The target is RNA polymerase sigma-70 factor (ECF subfamily): MGEGPRAPRTAEEFADWVRPHWPAMAGLAARLGGPHGEDALQEALGAAWRKREQYDESRGTPRAWLLAVVADQGRKTWRTRRPEPVDPVSMDLGAAPGDDREARLDLARALTRLTDRQRLAVELHHVIGLPLAEIASVLGCAEGTVKSTLSDARKRLRAEMGEEYR

The starting binder is a nanobody, numbered sequentially along its chain: EVQLLESGGGEVQPGGSLRLSCAASGFTLSRYIVSWYRQAPGKQREWVSEIYPVGFTLYAESVKGRFTISRDNAKNTLYLQMSSLRAEDTAVYYCAKFTRTTDDDPKPHWGQGTLVTVKP

Predicted structure:
């Protein structure tokens, strides 16, 4: 039973707890929310602060727990207040010489066709770089389910991008 | 070439007010987690307050309700408005910028500090 210094109680402990994971939290919020990502992240920080004493080690790592709060808050904020936003998928930052602009647009379109769970799994795995066990904690499921979710996402992406003989 | 320059310290009576400034250069202040710390004579440096890029703020219990952290993005400057000052607030005050880190013990960039003295 993890108690005391594991769950932050004071504002200083919370600040120390969040700082190492801020880049992952901000990155995920930006990817899921695009232009609304900063608002979602602010709400997620408030929610994490209020719920901080609910965390324990049986719920996964601090990073997984914080990222789950980010993901949950973003969906709640957008669904209750605004039409579902167009997800502004970041193109690969390594813009290679002579790259195919049409292919990048096709990838962005394909990513919008994933389910919320599939998209979250893809972002956590390929962009944030979490190991499967941590992704399972964020999603609240078994590792096997993460593997099948990623497999299904890959199939969907291939179908969306290669649907025609181009 | 990250630089943080604190100012606004001085002597003040108990119950008085001061506003500290931290002028930042070499980075865009609003894109980073930035904080105020203080160090009283003979004590370790202690955390006072923190502001996140998205505007979320936190305060140490000892200053909550008396101190307000803020920033002016156009001037690239962090502020600490201090009111209801007490003798125990006497310290050198530092601003700190936190870089992206993957370690449990991140090392911020520190300013030079500004002295606040609250006369007993």
């Amino acid at each position: 039973m993890g108690e005391g210094p594991r769950a932050p109680r004071t504002a200083e402990e919370f600040a120390d707890w969040v700082r190492p994971h801020w880049p992952a939290m901000a990155g995920l919020a930006a990817r899921l929310g695009g232009p609304h990502g900063e608002d979602a992240l602010q709400e997620a920080l408030g929610a994490a602060w209020r719920k901080r004493e609910q965390y324990d080690e049986s719920r996964g790592t601090p990073r997984a727990w914080l990222l789950a709060v980010v993901a949950d808050q973003g969906r709640k904020t957008w669904r209750t207040r605004r039409p579902e936003p167009v997800d502004p998928v970041s193109m690969d930052l390594g813009a290679a010489p002579g790259d195919d602009r049409e292919a990048r647009l096709d990838l962005a379109r394909a990513l919008t066709r994933l389910t919320d769970r599939q998209r979250l799994a893809v972002e956590l795995h390929h962009v944030i770089g979490l190991p499967l066990a941590e992704i399972a904690s964020v999603l609240g499921c078994a590792e096997g389910t993460v593997k099948s979710t990623l497999s299904d996402a890959r199939k969907r992406l291939r179908a969306e991008m290669g649907e025609e003989y181009r | 070439e990250v630089q943080l320059l604190e100012s606004g310290g001085g002597e003040v009576q108990p119950g008085g007010s001061l506003r500290l400034s931290c002028a930042a250069s070499g980075f865009t202040l609003s894109r980073y987690i930035v904080s105020w710390y203080r160090q009283a004579p003979g004590k370790q440096r202690e955390w006072v307050s923190e502001i996140y890029p998205v505007g979320f703020t936190l305060y140490a219990e000892s200053v909550k309700g008396r101190f307000t952290i803020s920033r002016d993005n156009a001037k690239n400057t962090l502020y600490l408005q201090m009111s209801s000052l007490r003798a125990e607030d006497t310290a050198v005050y530092y601003c700190a910028k936190f870089t992206r880190t993957t370690d449990d013990d991140p090392k911020p960039h520190w300013g030079q500090g500004t002295l606040v003295t609250v006369k007993p």

All structures and changes in binding described here are computed predictions, not measurements.

Suppose someone swapped in R100→S and D105→G in the binder's CDR3 loop, where R100 rests on target P23 and D105 has no steady partner. Would that be an upgrade for binding?

No, a large predicted downgrade, so the starting design remains the current lead. The variant cannot be placed reliably on the target. Glycine may loosen the loop, though the two effects cannot be separated.

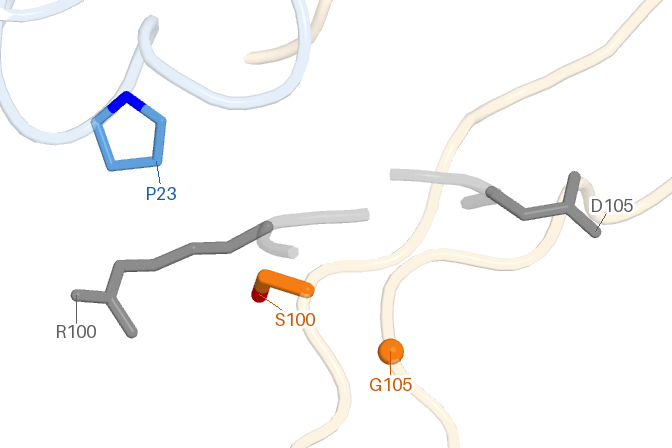
R100→S and D105→G overlaid on the earlier pose near target P23, with old side chains gray, new ones orange and target residues blue. Here and below, any dashes link polar atoms that lie close in one sampled model; the discussion ignores those that don't recur across predictions.

Binder F98 lies against target R19, T101 grazes target P20, and P106 makes no lasting contact. Does the F98→H, T101→I, P106→V variant hold on more tightly?

Seemingly not; its predicted grip loosens greatly, and no convincing bound arrangement emerges. Histidine is smaller and more polar than phenylalanine and may cover the target's arginine less well.

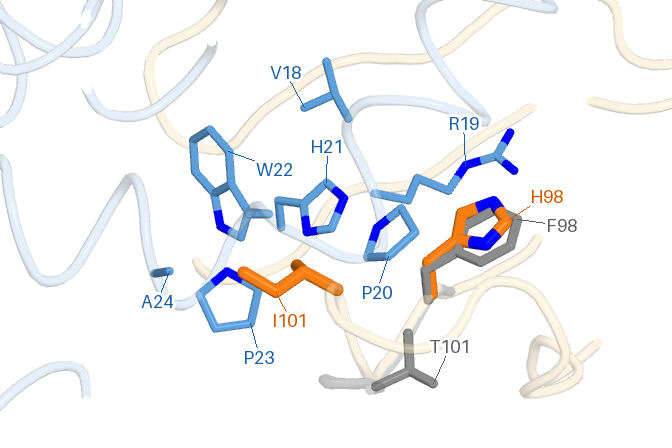
T101→I and F98→H overlaid on the earlier pose, beside target R19, P20 and P23.

Do E50→G and F98→V damage the interface, given that binder E50 forms a salt bridge with target R19 and F98 leans on the same arginine?

Yes, predicted binding suffers badly, and the binder's position becomes uncertain. Glycine has no charge and valine no ring, so target R19 probably loses both its countercharge and part of its cover.

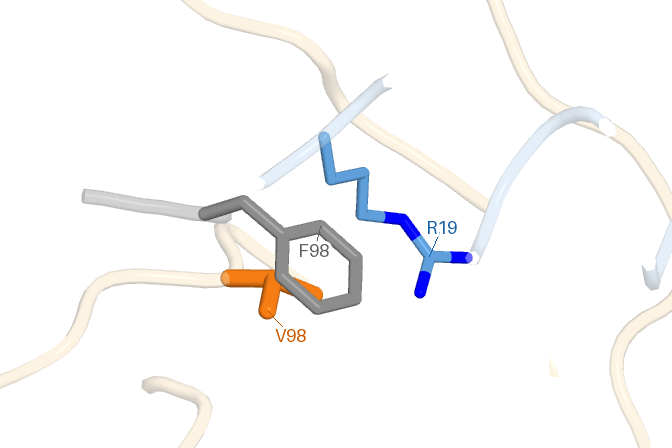
F98→V overlaid on the earlier pose, beside target R19.

How is the favourability of binding affected by R100→V and D103→M, where binder R100 meets target P23 and D103 only brushes target P20?

It is predicted to fall sharply, with no dependable complex to inspect. Trading two charged residues for hydrophobic ones may suit this loop poorly if it remains largely in water.

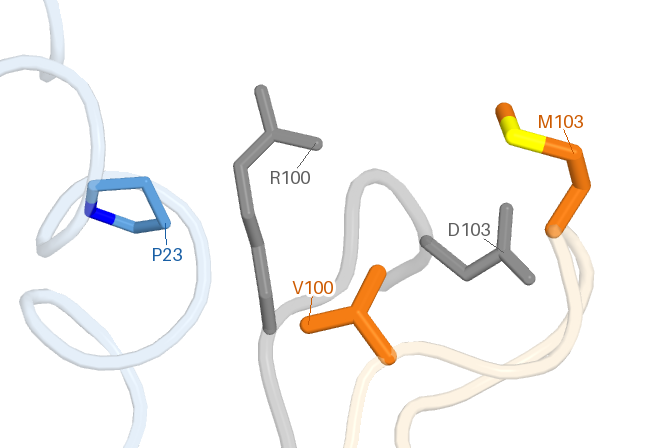
D103→M and R100→V overlaid on the earlier pose, near target P23.

In the binder's CDR2, Y52 sits against target V18, W22 and L45, and P53 also meets W22. With Y52→M and P53→A, would the binder hold on more firmly?

No, far less firmly in the prediction, which finds no clear way to dock it. A flat ring and a rigid proline plausibly fit around the target's tryptophan better than a flexible methionine and a small alanine.

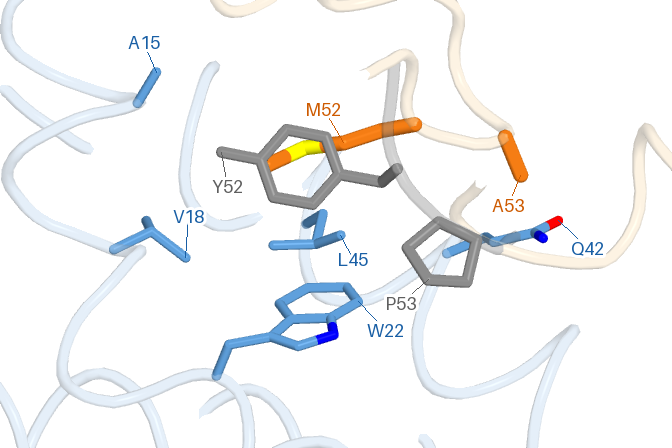
Y52→M and P53→A with target V18, W22 and L45.

Suppose someone swapped in L58→V, F98→D and T101→Y. Binder L58 nestles among target A11, F14, A15 and W49, while F98 covers target R19 and T101 skims P20. Would that be an upgrade?

No, a steep computed downgrade, leaving the new contacts unknown. Valine may be too short for leucine's hydrophobic patch. Aspartate could in principle pair with arginine, but it offers none of the ring's broad surface.

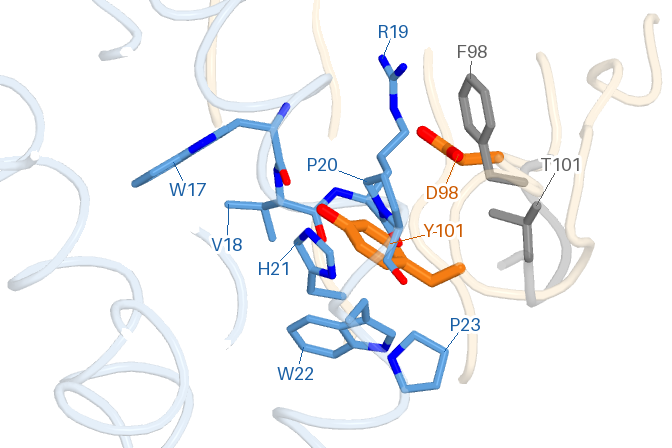
T101→Y and F98→D overlaid on the earlier pose, near target R19, P20 and W22.

Does the F56→Y, F98→H variant hold on more tightly, given that binder F56 presses on target L45, G46 and W49, and F98 on target R19?

Seemingly not; the modelled grip is much looser and its geometry unresolved. Both replacements make a contacting ring more polar, which may be costly if the new polar atoms are shielded from water without finding partners.

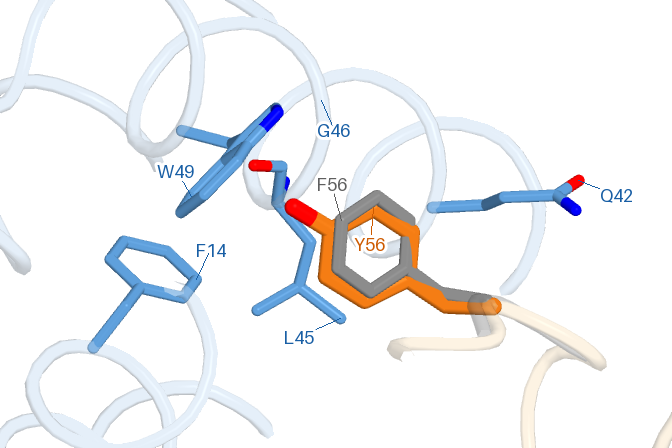
F56→Y overlaid on the earlier pose, beside target L45, G46 and W49.

Binder L58 occupies the patch formed by target A11, F14, A15 and W49, whereas T101 hardly reaches target P20. Do L58→H and T101→I damage the interface?

Yes, binding is expected to suffer heavily. No trustworthy placement results, but a polar histidine on so nonpolar a patch is a reasonable suspect.

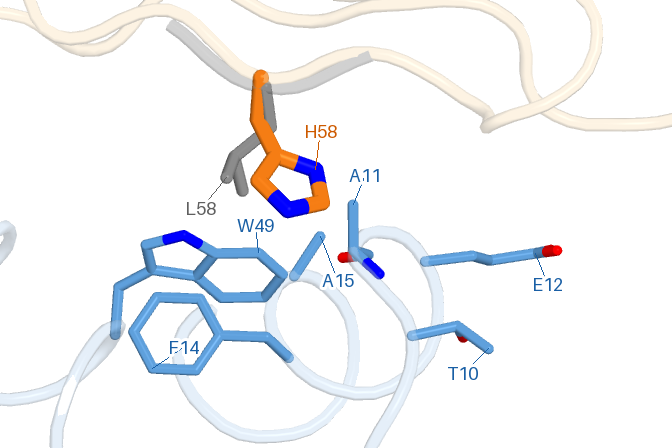
L58→H overlaid on the earlier pose, among target A11, F14, A15 and W49.

How is the favourability of binding affected by S35→W and G55→S, at small binder residues that lightly touch target R19 and Q42, respectively?

It drops a long way in the calculation, and the binder finds no definite seat. Tryptophan may crowd the residues around target R19, while serine may resist a CDR2 turn that glycine adopts easily.

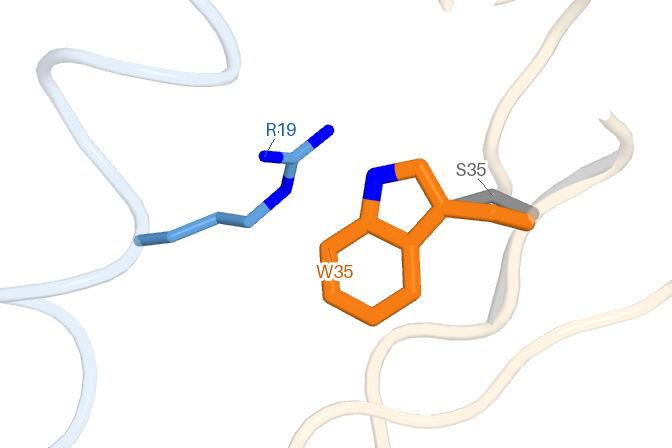
S35→W overlaid on the earlier pose, beside target R19.

Binder I33, in CDR1, spans target R19 and W22, and D103 just reaches target P20. With I33→G and D103→T, would the binder hold on more firmly?

No, much less firmly, according to the prediction. The bound structure is uncertain, but removing isoleucine's side chain probably leaves a gap beside two central target residues.

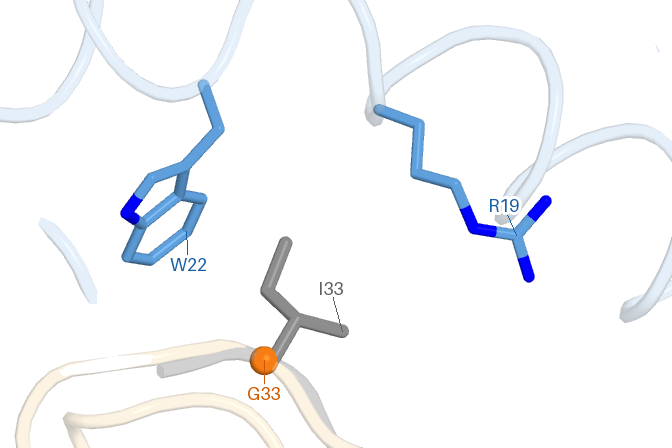
I33→G with target R19 and W22.

Suppose someone swapped in Y52→F, F56→Y and F98→H. Binder Y52 contacts target V18, W22 and L45; F56 contacts target L45, G46 and W49; and F98 contacts target R19. Would that be an upgrade?

No, a major predicted downgrade, without a credible docked structure. F56→Y and F98→H already fare badly as a pair, so this result says little about Y52→F beyond its failure to rescue them.

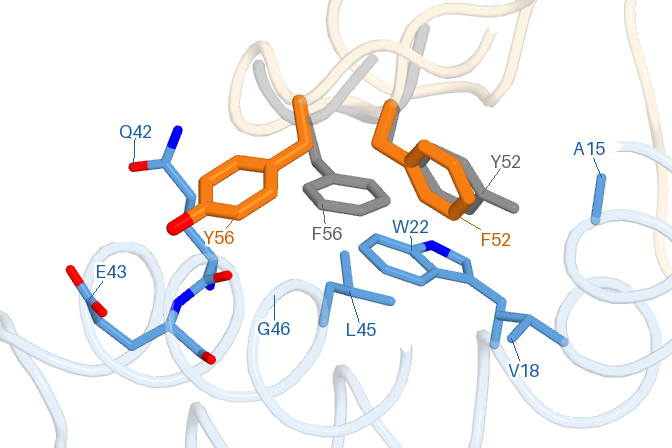
F56→Y and Y52→F overlaid on the earlier pose, near target V18, W22, L45 and G46.

Binder V54 tucks against target W22, E38, L41 and Q42, while the rings of binder Y52 and F56 share target L45. Does the Y52→L, V54→H, F56→G variant hold on more tightly?

Seemingly not; its computed grip weakens drastically, and its contacts cannot be assigned. Losing two rings likely strips away much of CDR2's hydrophobic surface, and histidine may not fit valine's niche.

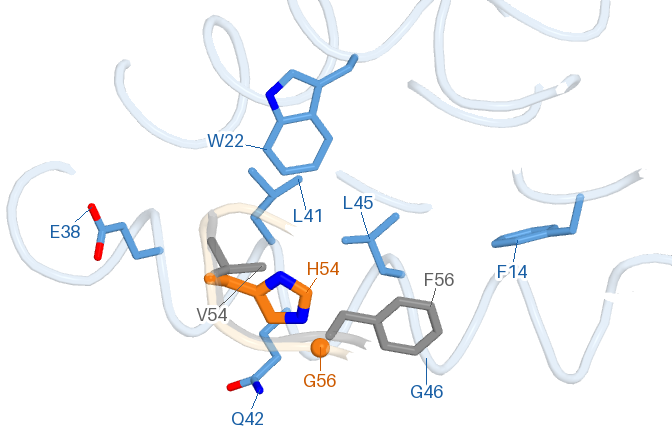
V54→H and F56→G overlaid on the earlier pose, near target W22, E38, L41, Q42 and L45.

Do Y52→F, R100→S and T101→I damage the interface, where binder Y52 lies on target V18, W22 and L45, R100 rests on target P23, and T101 grazes target P20?

No, predicted binding benefits greatly, and this variant becomes the current lead, with all three replacements carried forward. Binder F52 keeps the same target partners. S100 only brushes target W22 and P23, and I101 lightly meets P23.

Dropping tyrosine's hydroxyl may let the ring sit on a hydrophobic surface without burying a polar group, though the contacts alone do not explain the gain. Each replacement also occurs in an earlier losing variant, and none is tested alone, so the credit belongs to the combination.

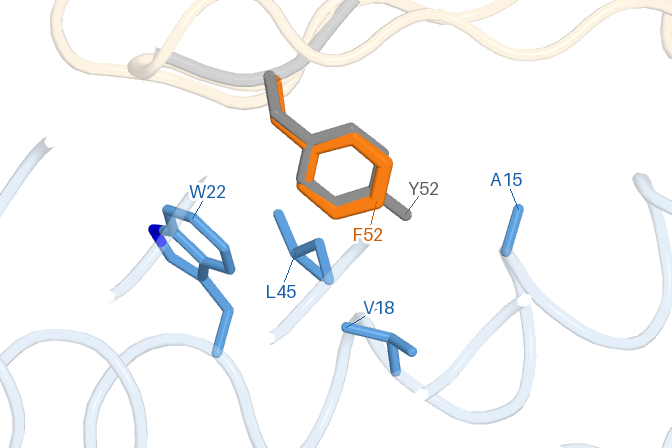
Y52→F with target A15, V18, W22 and L45.

How is the favourability of binding affected by S35→V, G55→K and F56→W? In the current lead, S35 and G55 skim target R19 and Q42, respectively, and F56 lies against target L45, G46 and W49.

It goes down steeply in the prediction, and no reliable complex forms. All three replacements add bulk, so crowding is plausible, as is strain from losing the loop's glycine.

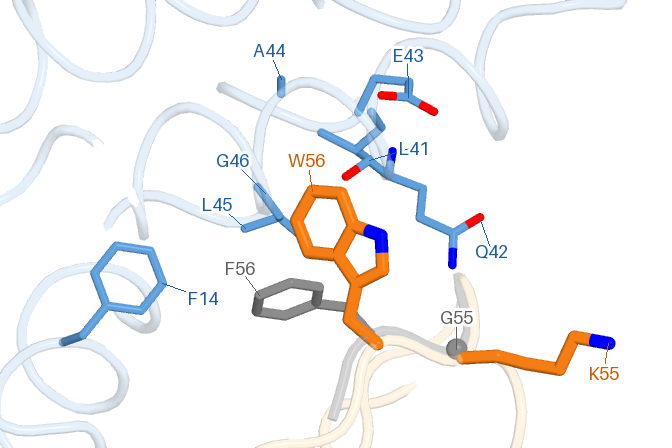
F56→W and G55→K overlaid on the earlier pose, near target Q42, L45 and G46.

Binder F52 covers target V18, W22 and L45, L58 fits among target A11, F14, A15 and W49, and P106 has no regular partner. With F52→M, L58→F and P106→D, would the binder hold on more firmly?

No, it is expected to hold far less firmly, in no well-defined orientation. Methionine gives up a flat ring, phenylalanine may overfill leucine's space, and losing proline may relax CDR3.

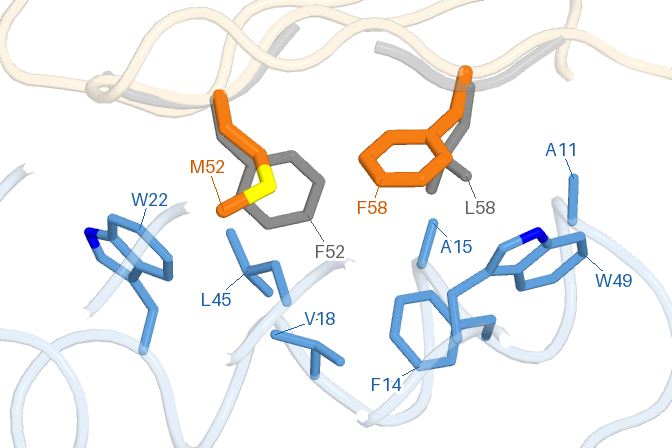
L58→F and F52→M overlaid on the earlier pose, near target F14, V18, W22 and W49.

Suppose someone swapped in F52→W, F98→Y and S100→Y. Binder F52 sits on target V18, W22 and L45, F98 leans on target R19, and S100 grazes target W22 and P23. Would that be an upgrade?

No, a severe modelled downgrade, with a placement too doubtful to interpret. Every side chain grows, which suggests that aromatic character is not enough if the size is unsuitable.

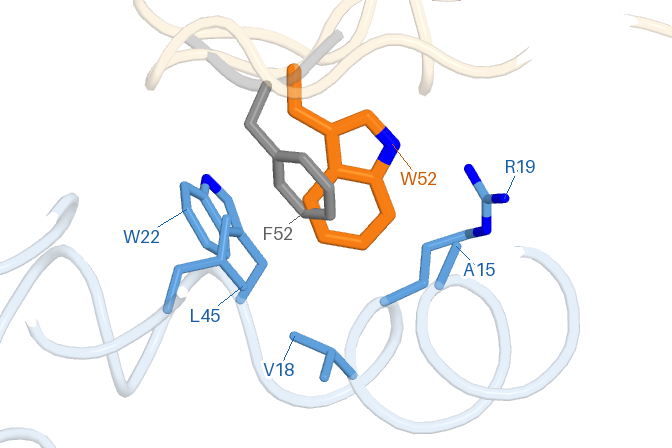
F52→W with target V18, R19, W22 and L45.

Does the T102→N, D104→T variant hold on more tightly, given that neither original CDR3 residue keeps steady contact with the target?

Seemingly yes; its predicted grip tightens, and it becomes the current lead. Binder N102 now just touches target P20, while T104 still has no consistent partner. So light a contact hardly explains the gain, which might instead reflect a shift in loop shape or the loss of a negative charge.

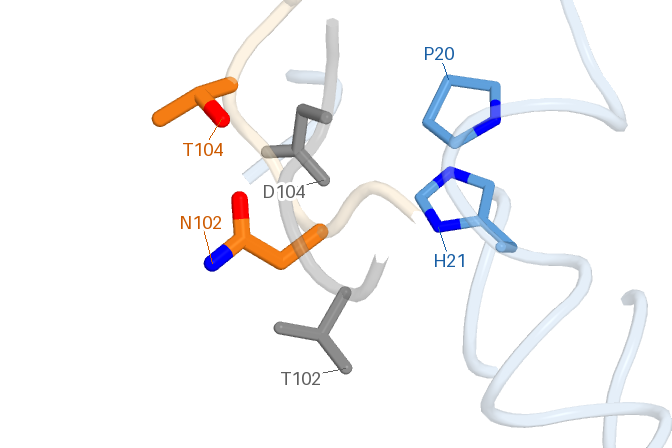
T102→N and D104→T with target P20 and H21.

Which design comes out best overall?

It carries Y52→F, R100→S, T101→I, T102→N and D104→T, has a confidently modelled interface, and is predicted to bind far better than the starting design: EVQLLESGGGEVQPGGSLRLSCAASGFTLSRYIVSWYRQAPGKQREWVSEIFPVGFTLYAESVKGRFTISRDNAKNTLYLQMSSLRAEDTAVYYCAKFTSINDTDPKPHWGQGTLVTVKP

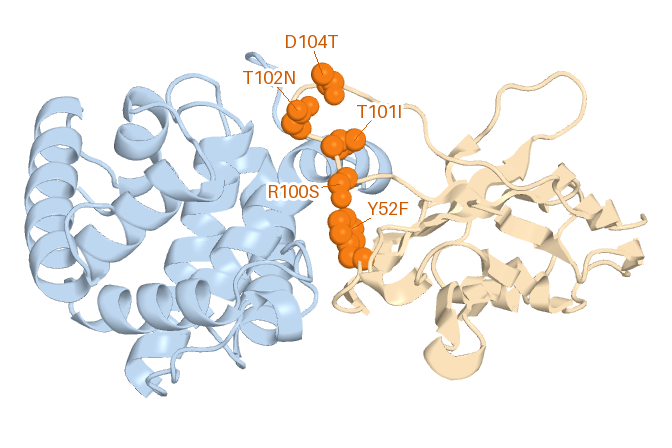
The whole final complex, with the target pale blue, the binder pale orange and side chains that differ from the start as orange spheres.

What does this target want from a binder?

The predictions favor a closely fitted hydrophobic CDR2 against the target's helices. Binder F52 and F56 supply plain aromatic rings, the first on target V18, W22 and L45 and the second on target L45, G46 and W49. Compact P53 and V54 sit beside target W22, and L58 fills the patch by target F14 and W49. Framework W47 adds contact with target A11, E12 and A15.

They also favor surrounding target R19 with a salt bridge from binder E50, a hydrogen bond from Y37, and nonpolar cover from I33 and F98.

Variants that shrink, enlarge or add polarity to the hydrophobic core all fare poorly in the predictions, as do those that add bulk at binder S35 and G55, although grouped replacements leave individual blame uncertain. The predicted gains come with keeping that core's shape, using phenylalanine at binder position 52, and adjusting the edge of CDR3 with the uncharged residues S100, I101, N102 and T104.